# Sequence changes in a minibinder against a Sorangium DUF4258 protein

The target is a DUF4258 domain-containing protein from Sorangium.

Target sequence: MGGMGPKKLPDTPEEVLAYAQEKLREPGGYTYANHAIHERMDERNATVRDVKRAIRTATTAIRQPNGTWRLAGGTDSEGEPLVPVVDIRQQTMIIVNVL

Starting binder sequence: MSKVEKLFEQLKKFLPDSAEAFDELLDKVEKGKFSKKEKKKLAKKLQKIVYSNKNLKNSPKRKKAAMLLDALADEIED

Co-folded model of the target and the binder:
Amino acid sequence: MGGMGPKKLPDTPEEVLAYAQEKLREPGGYTYANHAIHERMDERNATVRDVKRAIRTATTAIRQPNGTWRLAGGTDSEGEPLVPVVDIRQQTMIIVNVL
Amino acid sequence: MSKVEKLFEQLKKFLPDSAEAFDELLDKVEKGKFSKKEKKKLAKKLQKIVYSNKNLKNSPKRKKAAMLLDALADEIED
Repeated sequence: MGGMGPKKLPDTPEEVLAYAQEKLREPGGYTYANHAIHERMDERNATVRDVKRAIRTATTAIRQPNGTWRLAGGTDSEGEPLVPVVDIRQQTMIIVNVL
Repeated sequence: MSKVEKLFEQLKKFLPDSAEAFDELLDKVEKGKFSKKEKKKLAKKLQKIVYSNKNLKNSPKRKKAAMLLDALADEIED
């Protein structure tokens, strides 16, 4: 509820990973950038279910120079490595790439 | 109505321009006996139908679409 001012965004690997996993469980907690859904996920033969599993099973978050985060250590639904890249926003996250 | 049918109905109401594509996909899903690979192909087709829809131009619609897509993909791949 609340929403009085901007909340402090997560800024450590542990906080970011927890935030991303929480957003998977929230209605409307995340979405996909066009580049991710139309290009990168197709190149990786990844569905939205694969990306969700990779986020749920990720073990760390690595900050990129542009301020996005690699959620690494997780796997797709077939057990293969998949690394979603997320842009953390107030109250949401945007999946901007998959590696 | 099954859970899959209900989710497709919600998608059709939300993204009516894709209704015919959703109906075709529902028919395939209701045939039932697909391999894991075939189920993944159906889930990928659903993903493309949803995100190619021209009504997904702003953030609120994209969040709703992601939610419905996630639920339906889980049903298809299970």

Nothing here is measured: both the structures and the changes in binding are predictions from a computational model.

## 1. L69K

Could you check whether L69K, in the binder's fourth helix, is predicted to give the target a stronger partner than the starting design?

Result: No, a weaker one is predicted. The substitution trades a hydrophobic leucine for a long, positively charged lysine. Neither sequence settles into a reliable position on the target, so we have no contacts to explain the difference. The starting design remains the parent sequence, the best so far and the one on which the next mutant is built.

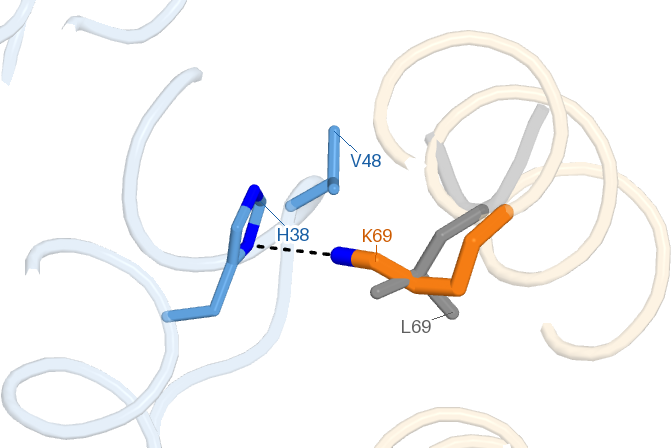
L69K near target H38 and V48, with the old binder laid onto the new pose; the old side chain is gray, the new one orange and target residues blue. The close-ups each come from a single predicted structure, whose polar contacts are dashed; some don't hold up in repeat predictions, and the text doesn't count them.

## 2. A73D and E77D

How does the pairing of A73D and E77D look for predicted binding?

Result: Poor; modelled binding deteriorates. In the binder's fourth helix, one substitution adds a negative charge and the other shortens an acidic side chain. Aspartate suits a helix less well than alanine or glutamate, which may contribute. But the placement on the target is still uncertain, and we cannot separate the two effects. Neither substitution is kept.

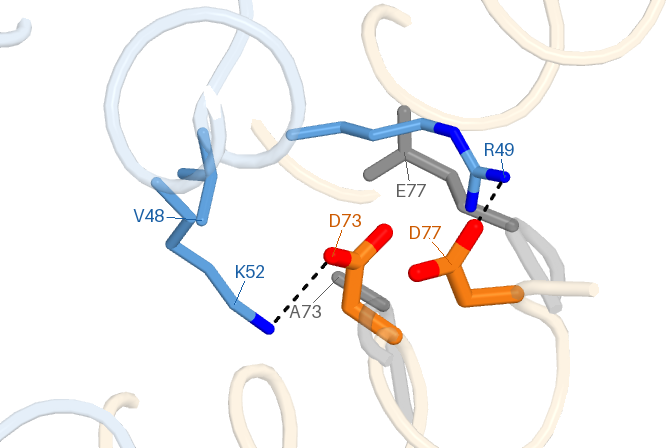
A73D and E77D with target V48, R49 and K52, the old binder laid onto the new pose.

## 3. R62K and D78A

Would you label the mutant carrying R62K and D78A a predicted gain, a loss or neutral for binding?

Result: A predicted loss. R62K keeps a positive charge in the binder's fourth helix but changes the group that carries it, while D78A removes an acidic side chain from the binder's last residue. With no trustworthy arrangement of the complex before or after, contacts cannot tell us which matters. The parent sequence stands.

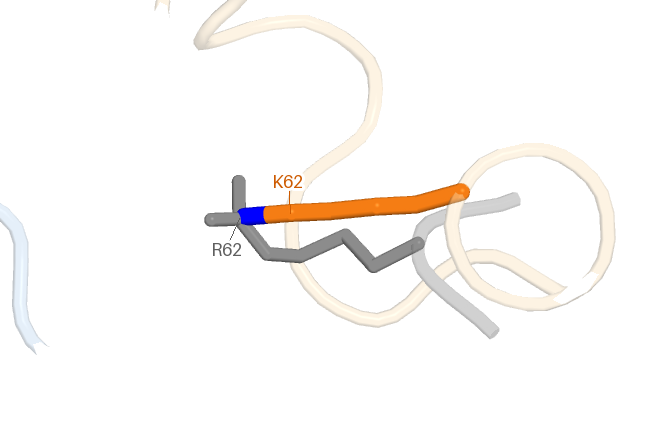
R62K, with the old binder laid onto the new pose and no target residue close enough to be drawn.

## 4. K36H

Should we expect K36H, in the binder's third helix, to give the target a stronger partner than the parent sequence does?

Result: No, the model expects a weaker one. A flexible, positively charged lysine gives way to a shorter, mostly neutral ring. How the binder docks remains unresolved, so we cannot trace the decline to a particular interaction. K36 stays.

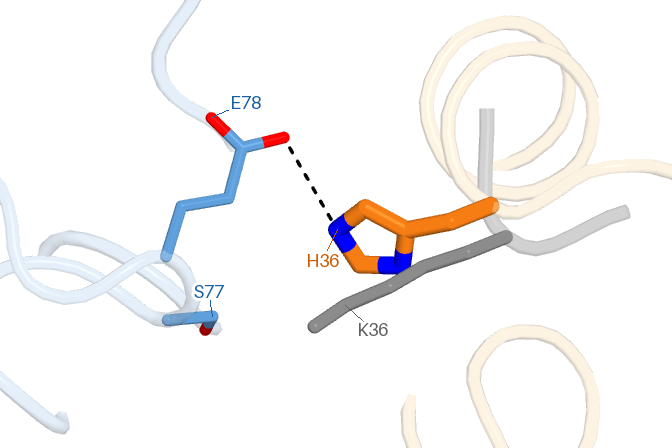
K36H shown with target S77 and E78.

## 5. A43I

What is the outlook for binding with A43I, also in the binder's third helix?

Result: Unremarkable, with predicted binding about unchanged. Isoleucine offers more hydrophobic surface than alanine, but the extra bulk brings no clear benefit and the binder still lacks a well-defined place on the target. The parent sequence keeps its alanine.

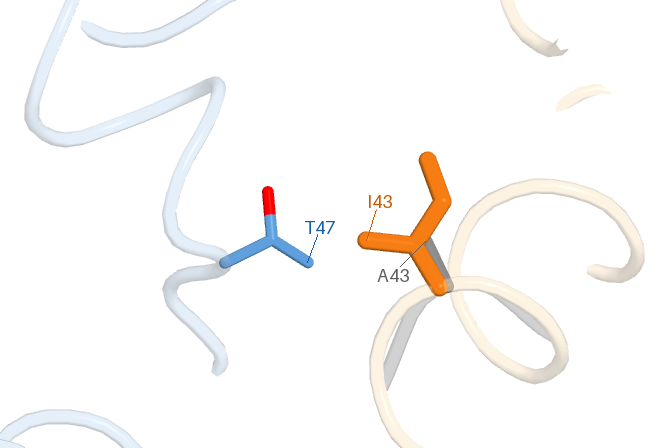
A43I shown with target T47.

## 6. L69E

Gain, loss or neutral: which label fits the modelled binding of L69E?

Result: Loss, in the model. This fourth-helix position of the binder has now fared worse with both a positive and a negative charge. We can infer that losing the hydrophobic leucine matters more than the sign of the charge, although neither mutant has dependable contacts to confirm it. L69 is retained.

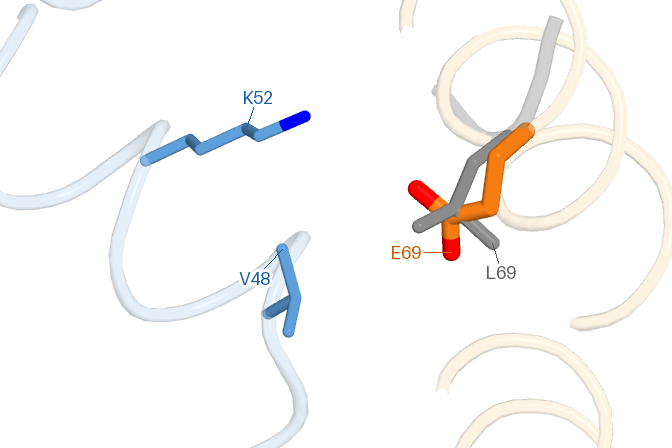
L69E with target V48 and K52, the old binder laid onto the new pose.

## 7. R62K

Does R62K on its own give the target a stronger predicted partner than the parent sequence?

Result: No, it is predicted to be a weaker one. So this fourth-helix substitution is costly even without D78A. Because the charge is preserved, the binder may depend on arginine's longer reach or its broad, hydrogen-bonding guanidinium group. That remains an inference, since both complexes are poorly defined. We keep R62.

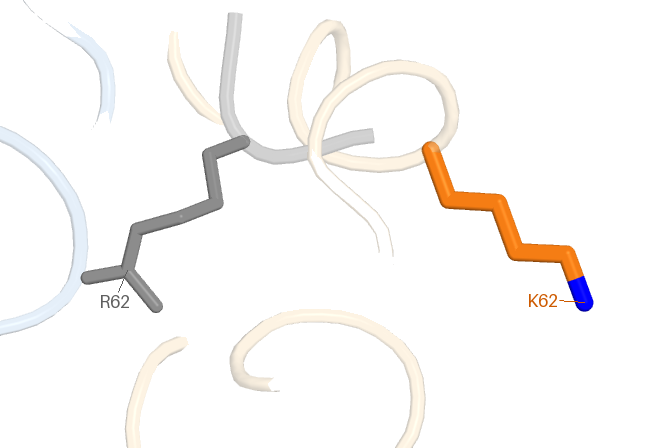
R62K alone, with the old binder laid onto the new pose and no target residue near enough to appear.

## 8. A43P and D74P

How do A43P and D74P together look for computed binding?

Result: Poor; computed binding declines. The binder's third and fourth helices each receive a proline, which lacks the backbone NH that a helix uses for hydrogen bonding. Distortion of either helix is a plausible cause, but there is no reliable docking to show it and neither proline is tested alone. Both are discarded.

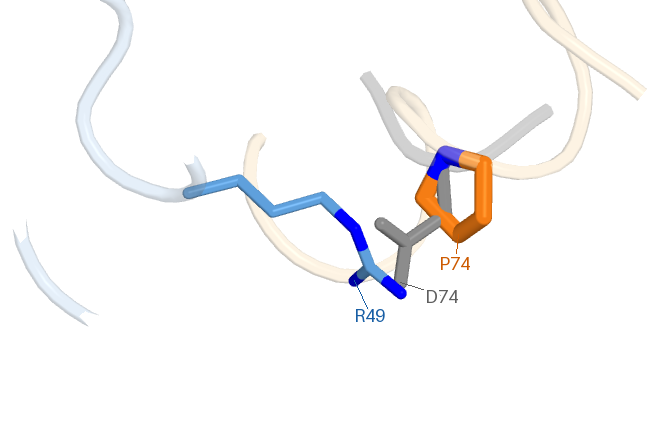
D74P with target R49, the old binder laid onto the new pose.

## 9. K44M

Which label would you give K44M, in the binder's third helix, for predicted binding: gain, loss or neutral?

Result: Gain, and a large one by prediction. With lysine here, the binder has no convincing position on the target. With methionine it has one, and M44 rests against the target loop formed by N45, A46 and T47.

Methionine is long and flexible like lysine, but it is uncharged and much easier to shield from water. A reasonable inference is that it can lie snugly on this loop without the cost of partly burying a charge. The K44M mutant becomes the parent sequence.

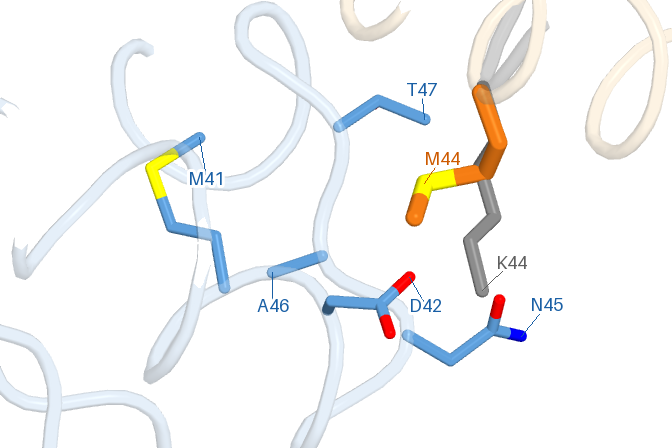
K44M shown with target M41, D42, N45, A46 and T47.

## 10. Q47Y and E77Q

Can you tell whether Q47Y with E77Q gives the target a stronger modelled partner than the parent sequence?

Result: No, a far weaker one in the model. In the parent sequence, binder Q47 on the third helix touches target I37, T47 and V48 and hydrogen-bonds to the backbone of target A46 and V48. Binder E77 on the fourth helix hydrogen-bonds to target T47, lies against target R49 and bonds to that arginine through its own backbone.

The mutant no longer docks in a well-defined way. Tyrosine is a bulky substitute for glutamine's slim amide, and E77Q removes a negative charge beside an arginine. Either could be responsible, and neither is carried forward.

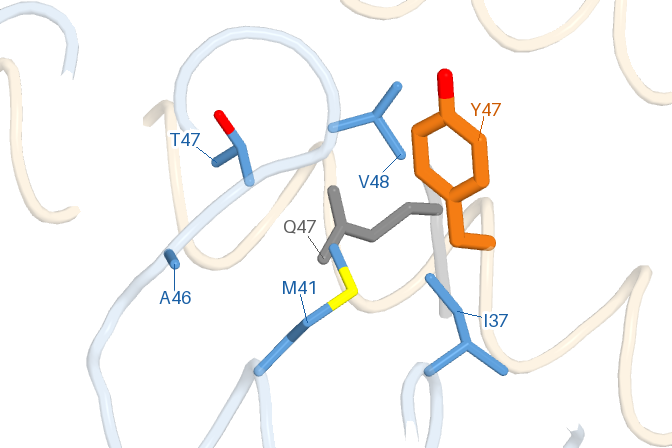
Q47Y shown with target I37, M41, A46, T47 and V48.

## 11. Q47H

What are the predicted prospects for binding with Q47H?

Result: Poor; predicted binding deteriorates sharply. This single substitution in the binder's third helix is enough to lose the defined interface. Glutamine's amide can donate and accept hydrogen bonds at the end of a flexible arm, which suits the backbone of target A46 and V48. Histidine can hydrogen-bond too, but its rigid ring probably cannot reproduce that geometry. The same reasoning would fit tyrosine in the previous mutant. Q47 stays.

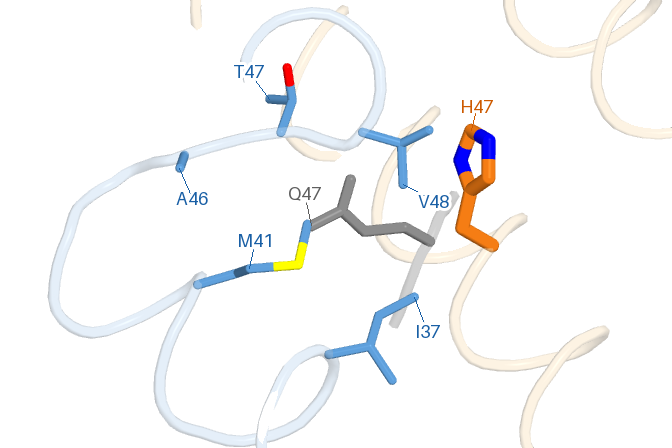
Q47H shown with target I37, M41, A46, T47 and V48.

## 12. A66G and L69F

Is the mutant with A66G and L69F a gain, a loss or neutral for modelled binding?

Result: A modelled loss. Both positions lie in the binder's fourth helix. A66 only grazes target Y30, and glycine keeps no consistent contact. F69 sits against target V48, just as leucine does. Elsewhere, binder Q47 loses its hydrogen bond to the backbone of target A46, binder D70 stops packing against target K52, and the backbone of binder E77 loses its bond to target R49.

Glycine may loosen the helix, or the larger phenylalanine may shift it; this pair cannot tell us which. The parent sequence is unchanged.

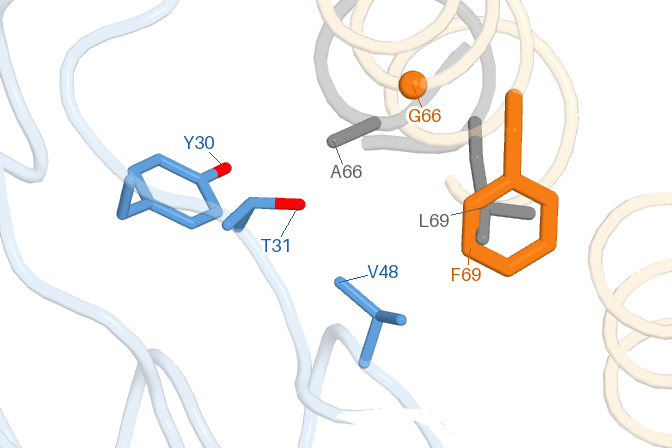
A66G and L69F shown with target Y30, T31 and V48.

## 13. E77M

Would you expect E77M to give the target a stronger partner than the parent sequence?

Result: No, a weaker one is expected. Near the end of the binder's fourth helix, glutamate hydrogen-bonds to target T47 and lies against target R49, with a backbone bond to that arginine as well. Methionine loses these bonds and merely brushes R49. The salt bridge from binder D78 to target R49 also disappears, as does the packing of binder K48 against target D42.

Methionine helps at binder position 44, but this site seems to call for a hydrogen-bond acceptor, with a negative charge to complement the nearby arginine. E77 is kept.

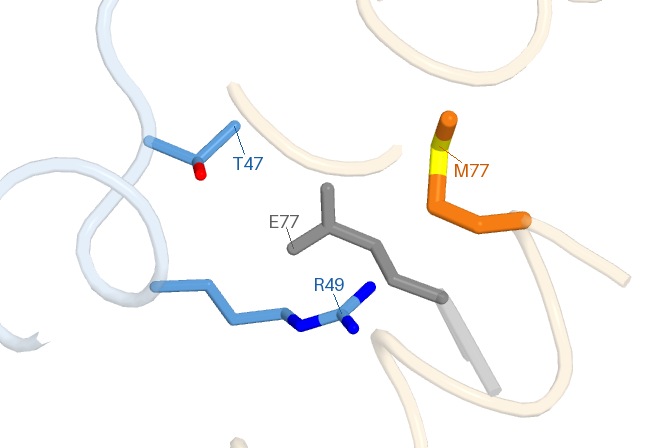
E77M shown with target T47 and R49.

## 14. S52V and D70E

How does predicted binding look with S52V and D70E?

Result: Poor; it falls steeply in the prediction. Binder S52, in the third helix, has only a glancing contact with target H38. Binder D70, in the fourth, hydrogen-bonds to target Y30 and packs against target K52. With both substitutions, the binder's position becomes uncertain.

Glutamate keeps the charge but reaches farther, which may misplace the carboxylate. Valine brings a branched, nonpolar side chain that is not especially favorable in a helix. Neither is tested separately, so the cause stays open and both are dropped.

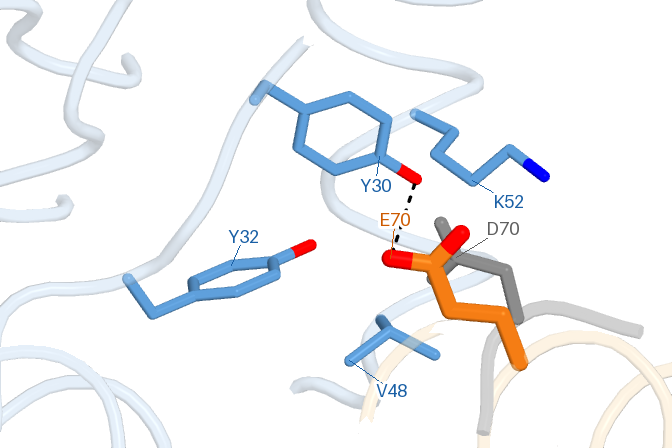
D70E shown with target Y30, Y32, V48 and K52.

## 15. Y51F

How would you label Y51F for computed binding: gain, loss or neutral?

Result: A computed gain. In the binder's third helix, Y51 packs against target Y32 and I37, and its backbone hydrogen-bonds to target H38. Phenylalanine gives up that bond but keeps the packing and extends it to target H38, M41 and V48. Binder A66 and D70 now also lie against target Y32, and D70 hydrogen-bonds to it. In exchange, binder K48 stops packing against target D42, and binder R62 loses a hydrogen bond to target N34.

The substitution removes only a hydroxyl group, which probably lets the ring settle more comfortably into this largely hydrophobic patch. Y51F joins K44M in the parent sequence.

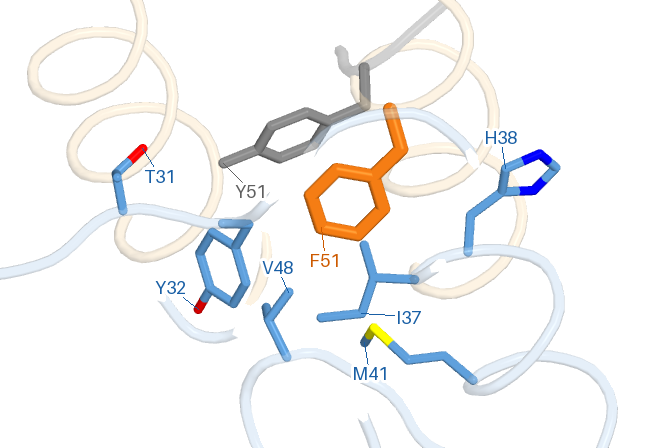
Y51F shown with target T31, Y32, I37, H38, M41 and V48.

## 16. S59L and M67K

Could you check whether S59L with M67K is predicted to give the target a stronger partner than the parent sequence?

Result: Yes, a far stronger partner is predicted. Both sit in the binder's fourth helix. S59 has no lasting contact with the target, whereas leucine lightly touches target T31 and T92. M67 packs against target P27 and G28, which lysine only skims. Elsewhere, binder Q47 gains packing against target I37 and binder K48 against target D42. Binder F51 recovers the backbone bond to target H38 but loses its packing against target H38, M41 and V48.

These modest shifts do not readily explain so large a change. Leucine may steady the helix, and lysine may suit a partly exposed position better than methionine, but we cannot credit either alone. Both are carried forward.

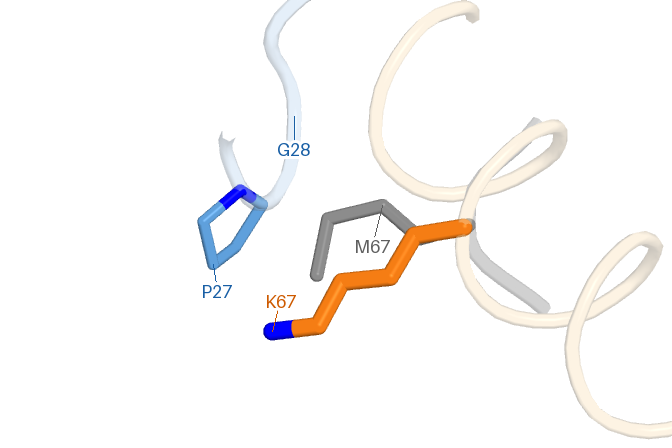
M67K shown with target P27 and G28.

## The best design and what the target wants

The best design carries K44M, Y51F, S59L and M67K. It has a confidently modelled interface and is predicted to bind far better than the starting design.

Final binder sequence: MSKVEKLFEQLKKFLPDSAEAFDELLDKVEKGKFSKKEKKKLAMKLQKIVFSNKNLKNLPKRKKAAKLLDALADEIED

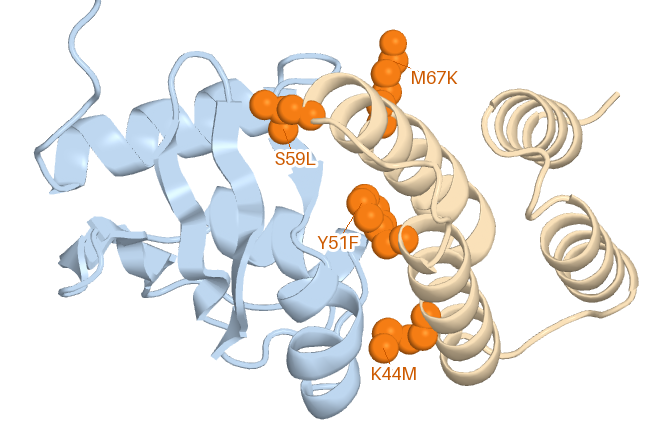
The whole final complex, with the target pale blue, the binder pale orange and the side chains that differ from the start shown as orange spheres.

The binder's third and fourth helices carry the interface. At its center, the predictions favor uncharged side chains of the right shape: methionine at binder position 44 against the target's N45 to T47 loop, phenylalanine at 51 against target Y32 and I37, and leucine at 69 against target V48. Alanine at 66 fits against target T31 and Y32. Glutamine is preferred at 47, where its amide reaches the backbone of target A46 and V48.

Around this center, the predictions favor complementary polar groups. Acidic binder residues face the target's basic patch: D70 forms a salt bridge with K52 and hydrogen-bonds to Y30 and Y32, D74 pairs with R49 and K52, and E77 engages T47 and R49. Binder R62 hydrogen-bonds to target T31, N34 and the backbone of Y32. Binder lysines complete the modelled interface, though no mutant tests them: K40 pairs with target D50 and E78, K48 pairs with target D42, and K63 bonds to the backbone of target G28 and Q91. Leucine at binder position 59 and lysine at 67 are supported only as a pair.

The predictions argue against rings at binder position 47 and methionine at 77. In the poorly docked starting design, they also disfavor a charge at 69, lysine at 62, histidine at 36 and the pair of helix prolines. Overall, they favor a binder that covers the target's hydrophobic patch with nonpolar side chains while preserving the hydrogen bonds and charge pairs around it.